Ranking nanobody variants against an archaeal phosphoribosyl-ATP pyrophosphatase

A tyrosine stands out on one helical surface of phosphoribosyl-ATP pyrophosphatase from Candidatus Bathyarchaeota archaeon, an aromatic ring in a neighbourhood rich in charged side chains. This enzyme is our target, and the binder is a nanobody of 115 residues.

Target sequence: MTLEYLNELFEVIKRRVREKPEGSYVASIVKEGVDRVLGKFGEEAFEFASAVCGSGNKVSEAADLLFHYLIVLAASGIELEDVVKELEGRRRH

Starting nanobody: QLQLVESGGGLVQAGGSMRLSCAASRNIAKLITGWHRQAPGKQRELVAHIDGKSTDYADSVKGRFTISRDNTKNTVYLQMNSLKVEDTAVYYCAAQEPVTEGRYWGQGTQVTVSS

Modelled complex:
Amino acid sequence: MTLEYLNELFEVIKRRVREKPEGSYVASIVKEGVDRVLGKFGEEAFEFASAVCGSGNKVSEAADLLFHYLIVLAASGIELEDVVKELEGRRRH
Amino acid sequence: QLQLVESGGGLVQAGGSMRLSCAASRNIAKLITGWHRQAPGKQRELVAHIDGKSTDYADSVKGRFTISRDNTKNTVYLQMNSLKVEDTAVYYCAAQEPVTEGRYWGQGTQVTVSS
């Protein structure tokens, strides 16, 4: 299922953050430090906003932003499931 | 399914300048793109790459080489100034898709720096 891929991608990203294999983009930006990771996230957020306001490829920019958001989660030790549980918990009240 | 075609190589005297171009068959804005080189008897080495607005250079070329990218033309450039005989190599255009980690290479262009 399409949303199952998101979990699979997050597990791959966590491995790249942990193992830092040669040639991995994720590993390279994590090795440069948290400022690099956060900088890429902010850049992609701006590109997505620009695409929504303009004529760019909105889905492609949304995918880039989501990918970098997952890198931030993994680099910060935040589990994607915990983010979802936080949102789910808000439904009950 | 990305094709990369280099151009601009050739023979140049030491101290001279040369500009390499790499035409891509599709949009490269979201790819990590750049240049590697391989001198006779040596392993292929990174020369420079662009990742969004960030650029990175090998120490041996810093201050002499400049990488740039025109996303509207799907083209990556390498401006090489103050060329040295040691810069003689086949220069390869390269791209990497960051999510899948897939890599693509051009066929290379010879740069020969004569003394």
């Amino acid at each position: 299922m399409t949303l199952e891929y998101l979990n699979e991608l997050f597990e791959v990203i966590k491995r790249r953050v942990r193992e830092k294999p040669e040639g991995s983009y994720v590993a390279s930006i994590v090795k440069e430090g948290v400022d690099r990771v956060l900088g890429k996230f902010g850049e992609e957020a701006f590109e997505f906003a620009s695409a929504v306001c303009g004529s760019g490829n909105k889905v492609s920019e949304a995918a880039d932003l989501l990918f970098h958001y997952l890198i931030v989660l993994a680099a910060s030790g935040i589990e994607l499931e915990d983010v979802v549980k936080e949102l789910e918990g808000r439904r009950r009240h | 399914q990305l094709q990369l075609v280099e151009s601009g190589g050739g023979l140049v005297q030491a101290g001279g300048s040369m500009r390499l171009s790499c035409a891509a068959s599709r949009n490269i804005a979201k790819l990590i793109t750049g240049w590697h080189r391989q001198a006779p008897g040596k392993q292929r080495e990174l020369v420079a790459h662009i990742d969004g607005k960030s650029t990175d250079y090998a120490d041996s070329v810093k201050g002499r080489f400049t990488i740039s990218r025109d996303n509207t033309k799907n083209t990556v450039y390498l401006q090489m100034n103050s060329l040295k005989v040691e810069d003689t190599a086949v220069y390869y255009c390269a791209a990497q898709e960051p999510v899948t980690e897939g890599r693509y290479w051009g066929q290379g262009t010879q740069v020969t720096v004569s003394s």

Every structure here is computed, and the effect of each replacement is inferred from how a model rates the predicted interface, with nothing measured. Residues are numbered sequentially along each chain, without an antibody numbering scheme. Each trial alters the nanobody's binding loops (CDR1, CDR2 or CDR3) and is compared with the current lead, the best design so far. At first that is the starting design, which has no reliable placement on the target.

Trial 1. What does T100L/E101V do in CDR3? Prediction: it is expected to hurt. A small polar residue and an acidic one both become hydrophobic. Neither version docks convincingly, so no particular contact can be blamed.

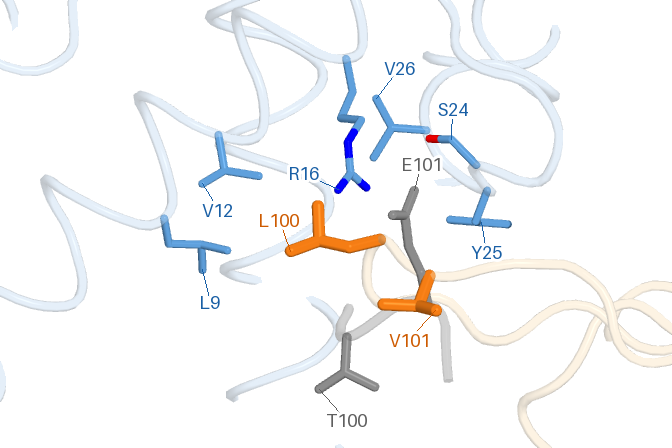
Binder replacements T100L/E101V near target R16, S24 and Y25, with old side chains in gray, new ones in orange and target residues in blue. These views use one predicted model apiece and draw its polar contacts as dashes; the text follows the consensus of the predictions, so the two can differ.

Trial 2. How does D51S/V99L fare? Prediction: it underperforms in silico. CDR2 loses a negative charge at position 51, while CDR3 gains a larger hydrophobic side chain at 99. The placement stays uncertain, and the two effects cannot be separated.

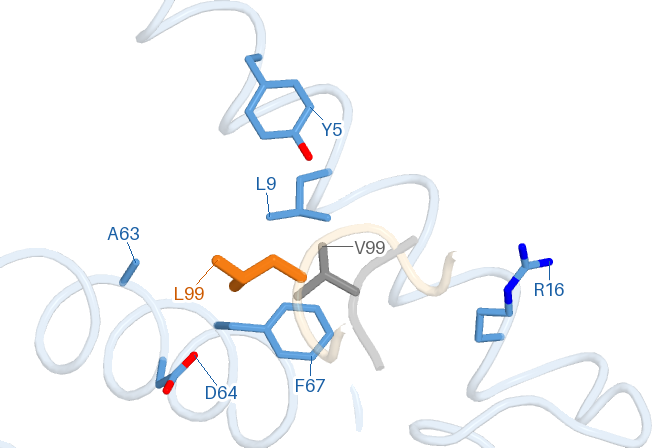
Binder V99L with target residues including L9, R16 and F67.

Trial 3. What if CDR3 takes an aromatic ring, through E101F? Prediction: computed affinity falls. Phenylalanine offers a broad nonpolar surface but cannot pair with a positive charge as glutamate can. Without a dependable pose, it is unclear whether that is the cause.

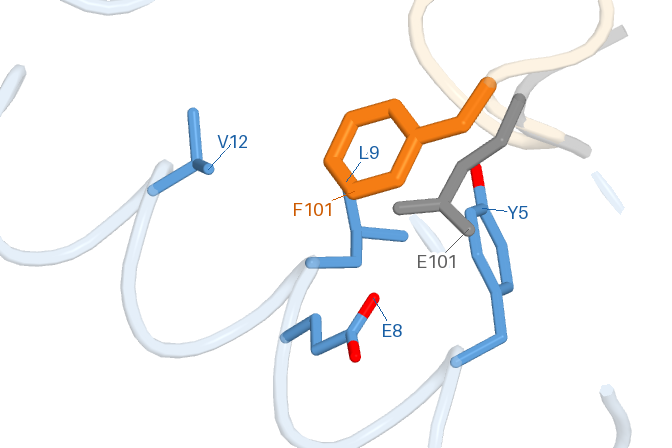
Binder E101F near target Y5, E8, L9 and V12, with the old binder laid onto the new pose.

Trial 4. What comes of K53Y/T100D? Prediction: the pair is expected to impair binding. Removing a CDR2 lysine and adding a CDR3 aspartate makes the loops more negative. The modelled complex is too uncertain to connect that shift to the outcome.

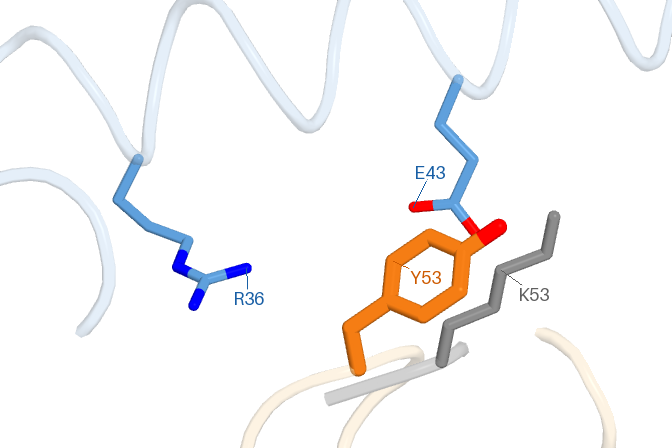
Binder K53Y beside target R36 and E43.

Trial 5. Does V99I make a difference? Prediction: it is expected to hurt. Isoleucine keeps valine's branched, hydrophobic character and adds a single carbon to CDR3. There are no trustworthy contacts to explain the decline.

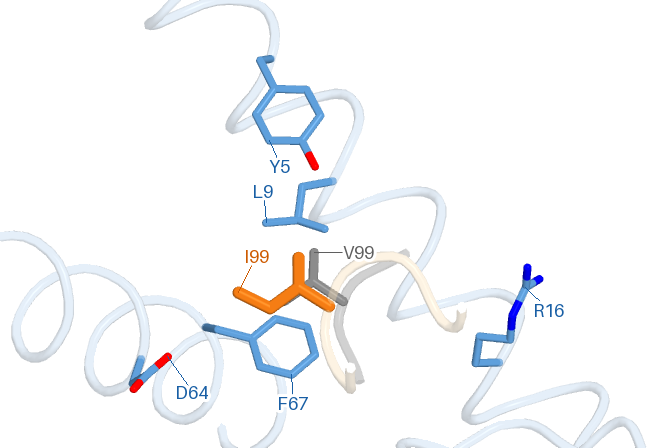
Binder V99I among target Y5, L9, R16, D64 and F67.

Trial 6. How does E101V behave alone? Prediction: it underperforms in silico. Valine is therefore unfavorable even without the leucine that accompanies it in trial 1. Since phenylalanine also does poorly, position 101 may prefer a polar or acidic group, though the docking remains unresolved.

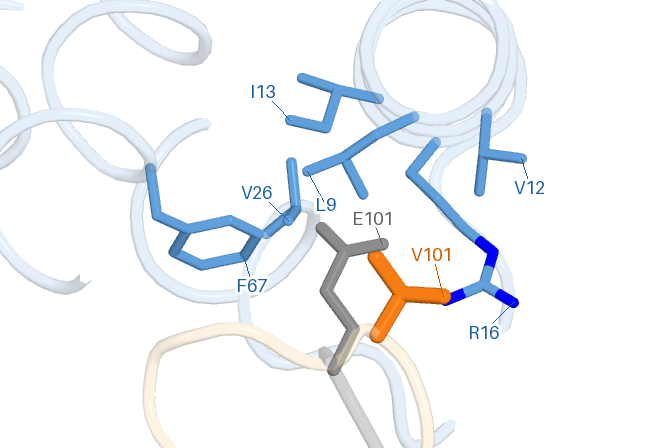
Binder E101V near target V12, I13, R16 and V26, with the old binder superimposed on the new pose.

Trial 7. What about E101G/R103K? Prediction: modelled affinity falls. Glycine removes the acidic side chain and can loosen CDR3, while lysine preserves the positive charge at 103. Again there is no settled pose from which to read a cause.

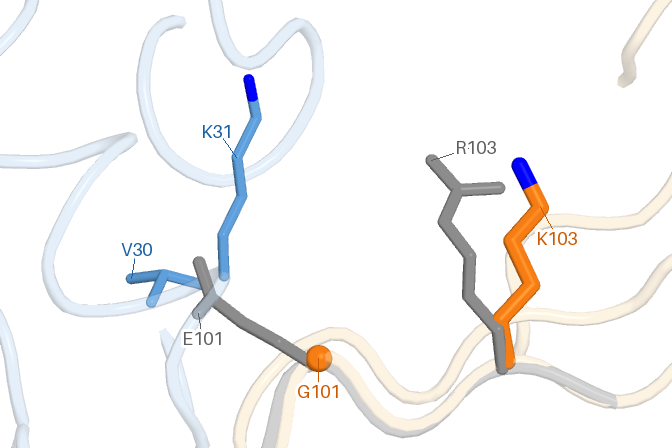
Binder E101G/R103K with target V30 and K31, the old binder laid onto the new pose.

Trial 8. Where does D51E/V99L rank? Prediction: it is expected to be damaging. This time CDR2 keeps its negative charge, on a longer side chain. V99L is shared with trial 2, which casts suspicion on it, but it is not isolated in either and the placement is still unreliable. The starting design remains the current lead.

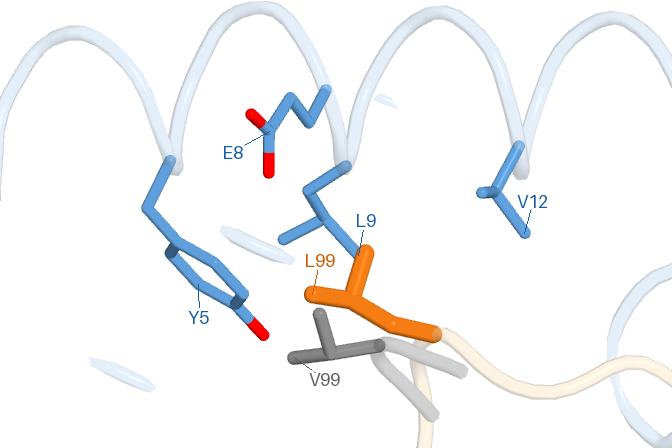
Binder V99L near target Y5, E8, L9 and V12, with the old binder overlaid on the new pose.

Trial 9. What happens with D51Y/S54W in CDR2? Prediction: computed affinity rises sharply, and both replacements are carried forward. The nanobody now takes a defined position. Its Y51 rests against target Y25, K40 and H68, while its W54 lies along target R36, G39 and K40 and forms a hydrogen bond with target E43.

A ring plausibly suits the spot that W54 occupies. Glycine leaves an opening on a helix surface, and the neighboring arginine and lysine have long hydrocarbon stems for a flat side chain to lean on. This trial alone cannot say which replacement earns the gain.

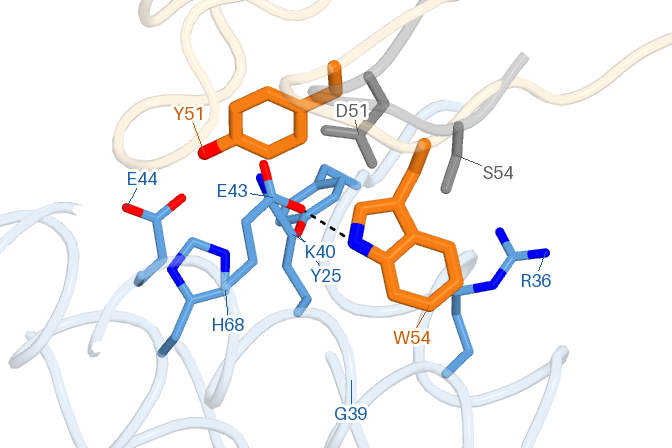
Binder D51Y/S54W with target Y25, R36, G39, K40, E43 and H68.

Trial 10. How does CDR3 respond to P98M? Prediction: the replacement is expected to hurt badly. In the current lead, binder P98 sits against target Y25, and with methionine the complex loses its defined arrangement. Proline both restricts the backbone and fits well against aromatic rings, so a flexible side chain may sacrifice loop shape as well as contact.

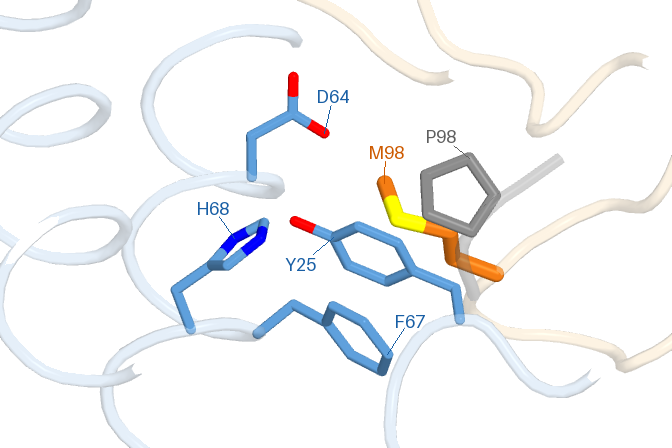
Binder P98M beside target Y25, D64, F67 and H68.

Trial 11. What is the effect of D56N/P98K? Prediction: it underperforms by a wide margin in silico. Binder D56, in CDR2, forms a salt bridge with target R36 but also lies near the like charge of target E32. Asparagine would remove both the attraction and the repulsion, while lysine replaces the proline next to target Y25. No reliable pose survives. Given trial 10, losing proline could be enough, so the part played by D56N is unknown.

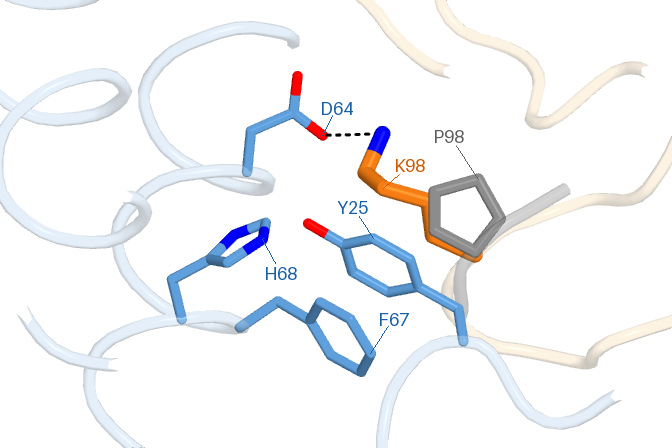
Binder P98K with target Y25, D64, F67 and H68.

Trial 12. Does T100S matter? Prediction: modelled affinity falls steeply. Binder T100 only grazes target R16, yet removing its methyl group leaves the nanobody without a dependable placement. So light a contact does not explain the loss. Threonine's branching may help shape CDR3, but that is an inference.

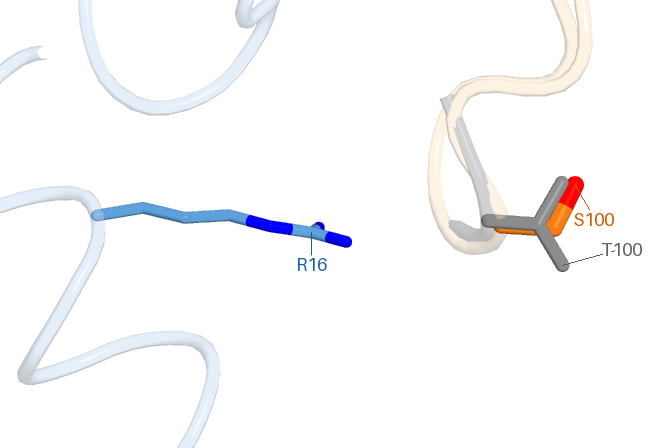
Binder T100S near target R16, with the variant laid onto the earlier design's pose.

Trial 13. What if Y51D returns this CDR2 position to its starting residue? Prediction: it is expected to improve binding, and the variant becomes the current lead. Aspartate gives up the tyrosine's contact with target H68 but stays against target Y25 and K40, adding a hydrogen bond to the former and a salt bridge to the latter. These polar partners seem to suit an acid better than a ring.

The design now differs from the start only by S54W. That isolates the tryptophan as sufficient for a large predicted gain, and shows how a favorable pair can conceal an unfavorable member.

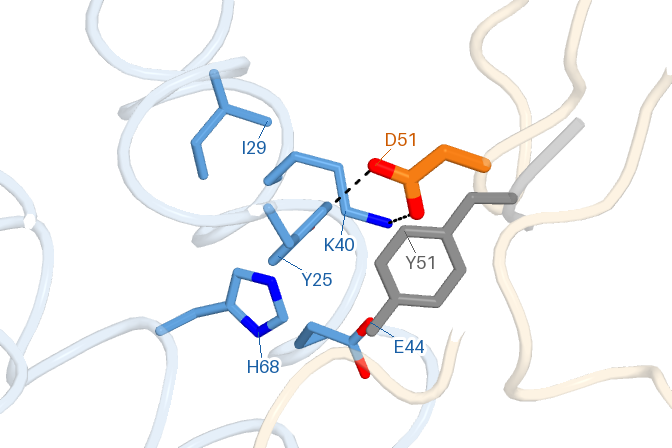
Binder Y51D among target Y25, I29, K40, E44 and H68.

Trial 14. How does K30Y/K53R compare? Prediction: it is expected to be severely damaging. In the current lead, CDR1 residue K30 forms salt bridges with target E61 and D64, and CDR2 residue K53 lies against target E43 with a backbone hydrogen bond to it. The variant cannot be placed with confidence. Arginine keeps the charge at 53, whereas tyrosine removes the charge facing an acidic patch. K30Y is thus the likelier culprit on chemical grounds, though it is not isolated.

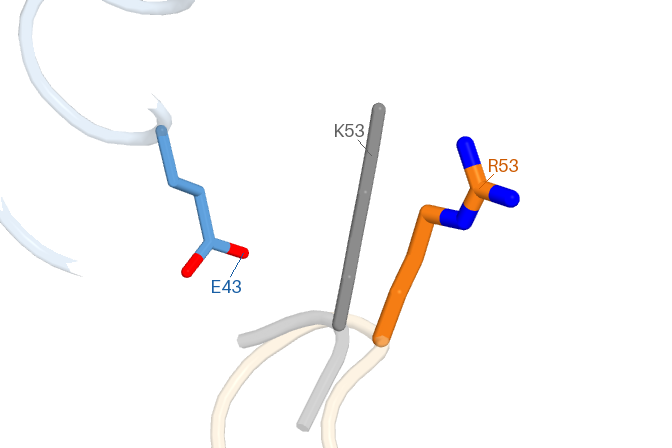
Binder K53R beside target E43, with the variant superimposed on the earlier design's pose.

Trial 15. What does R103Y do toward the end of CDR3? Prediction: it is tolerated, ranking about level with the current lead, and is not carried forward. The arginine's hydrogen bond to the backbone of target G23 gives way to a glancing touch from tyrosine. Neither that bond nor the positive charge appears to be essential.

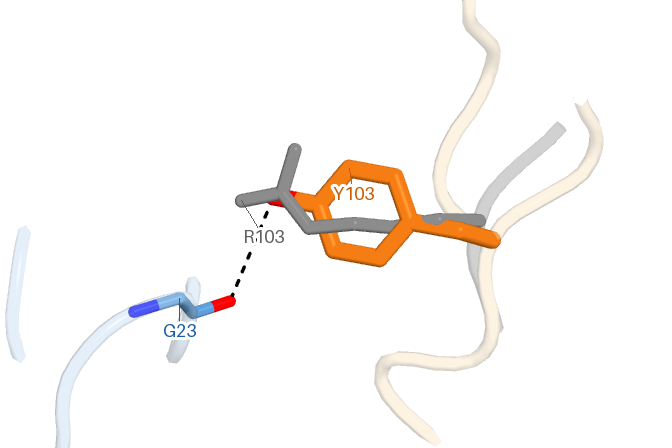
Binder R103Y next to target G23.

Trial 16. What follows from W54Y/E101D? Prediction: it outperforms the current lead in silico, and both replacements are kept. In CDR2, Y54 covers target R36, G39 and K40, as tryptophan does. In CDR3, D101 retains glutamate's salt bridge to target R16, its contact with target S24 and its hydrogen bond to the backbone of target Y25, but drops a hydrogen bond to S24.

The contacts do not explain the gain. A smaller ring may fit more comfortably, or a shorter acid may give up less freedom on binding, but neither replacement can take the credit alone.

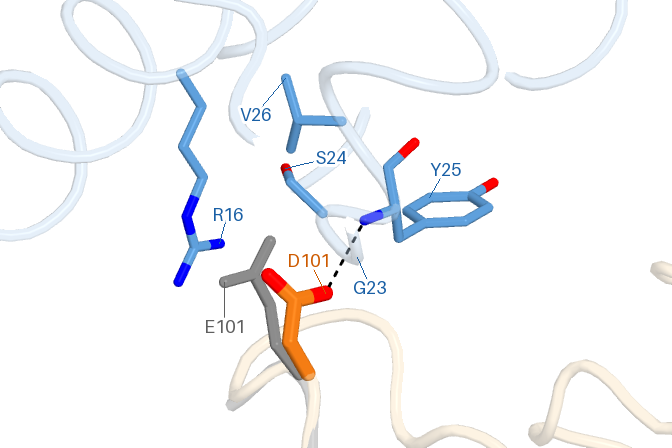
Binder E101D with target R16, G23, S24, Y25 and V26.

Trial 17. How does D51G play out in CDR2? Prediction: computed affinity falls a long way. Glycine merely brushes target K40 and E43, losing aspartate's hydrogen bond to target Y25 and salt bridge to K40. Elsewhere, binder D56 loses its salt bridge to target R36, and binder D101 gains a hydrogen bond to target S24 that evidently does not compensate. The side chain at 51 may both grip the target and help position the rest of its loop.

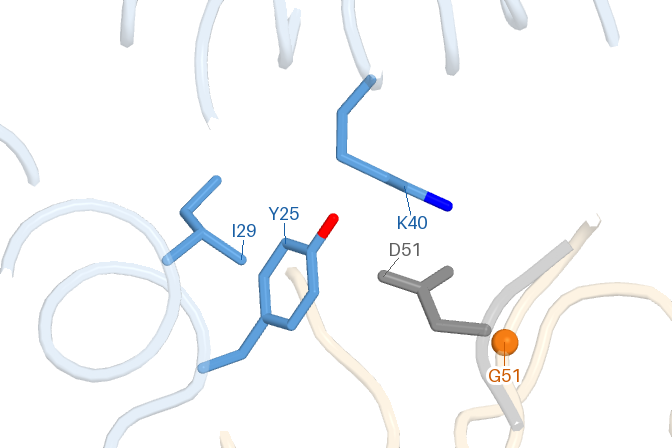
Binder D51G near target Y25, I29 and K40.

Trial 18. What does P98W/T100S bring to CDR3? Prediction: it is expected to impair binding greatly. Tryptophan keeps proline's contact with target Y25 and also reaches target K40, E44, D64, F67 and H68. Serine at 100 has no lasting contact, and target R36 switches its salt bridge from binder D56 to D51.

A broader footprint is evidently no guarantee of a better prediction. T100S is strongly unfavorable alone in trial 12, so the tryptophan's own effect is uncertain, although every variant lacking P98 fares badly.

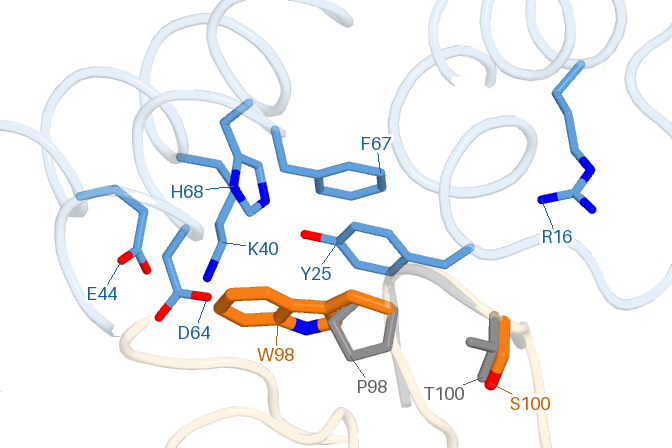
Binder P98W/T100S with target residues including R16, Y25, K40, F67 and H68.

Trial 19. Where does Y54S/R103P land? Prediction: it underperforms heavily in silico, and the current lead stays. Serine makes no steady contact in place of the ring's hold on target R36, G39 and K40. The nanobody shifts, bringing its P103 and Q96 against target G23, which R103 only skims in the current lead. Binder D51 loses its contacts with target Y25 and its packing against K40, and now pairs with target R36, close to the like charge of target E32.

Losing the ring is a plausible cause, since the starting design also has serine at 54 and ranks far lower. Proline could also distort CDR3, and this pair cannot separate the two.

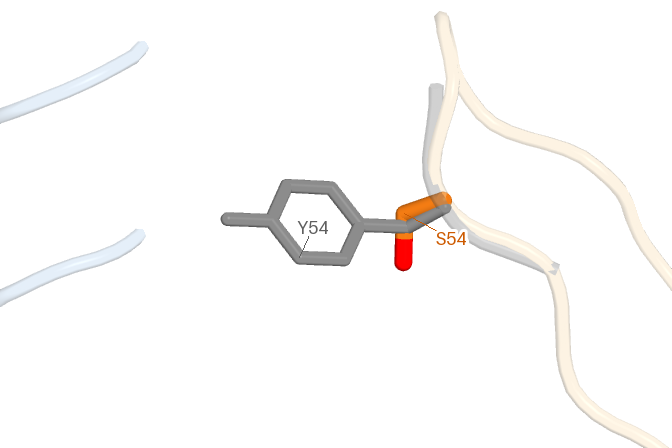
Binder Y54S with the old binder laid onto the new pose and no target residue close enough to be drawn.

The best design overall comes from trial 16. It differs from the start by S54Y/E101D and far outperforms it in silico, with moderate confidence in its predicted interface.

Final nanobody: QLQLVESGGGLVQAGGSMRLSCAASRNIAKLITGWHRQAPGKQRELVAHIDGKYTDYADSVKGRFTISRDNTKNTVYLQMNSLKVEDTAVYYCAAQEPVTDGRYWGQGTQVTVSS

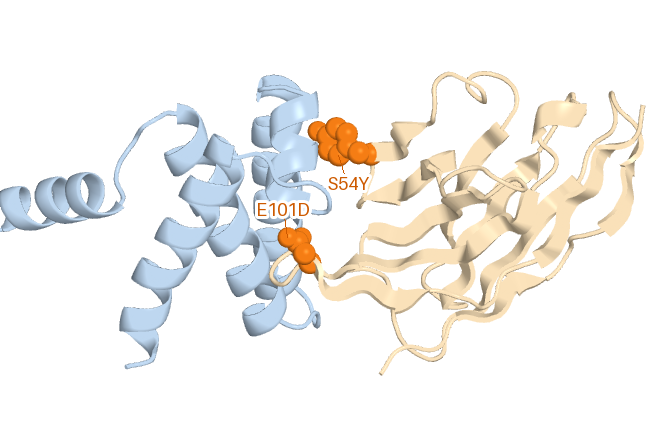
The whole final complex, with the target in pale blue, the binder in pale orange and the side chains of S54Y/E101D as orange spheres.

What does this target want from a binder? The predictions most clearly favor an aromatic side chain at binder position 54, tyrosine or tryptophan, lying over target G39 between R36 and K40. They also favor surrounding target Y25. Binder I32 and P98 rest against it, while aspartate at 51 forms a hydrogen bond with it and pairs with target K40. An acid at binder position 101, aspartate in the best design, links that tyrosine's backbone with target R16.

Around this core, the favored design matches charges locally. Binder K30 meets target E44, E47, E61 and D64, and binder D56 pairs with target R36. Binder K53 lies against target E43, and binder V99 supplies a compact hydrophobic contact with target F67. The case for K30, K53 and D56 is less direct, because each is changed only alongside another residue.

The predictions argue against stripping back the side chain at 51 or 54, putting hydrophobic residues at 101, or enlarging V99, though the last two are tested only in designs with uncertain poses. They favor keeping P98 and T100, possibly for the shape they give CDR3, while position 103 accepts either arginine or tyrosine.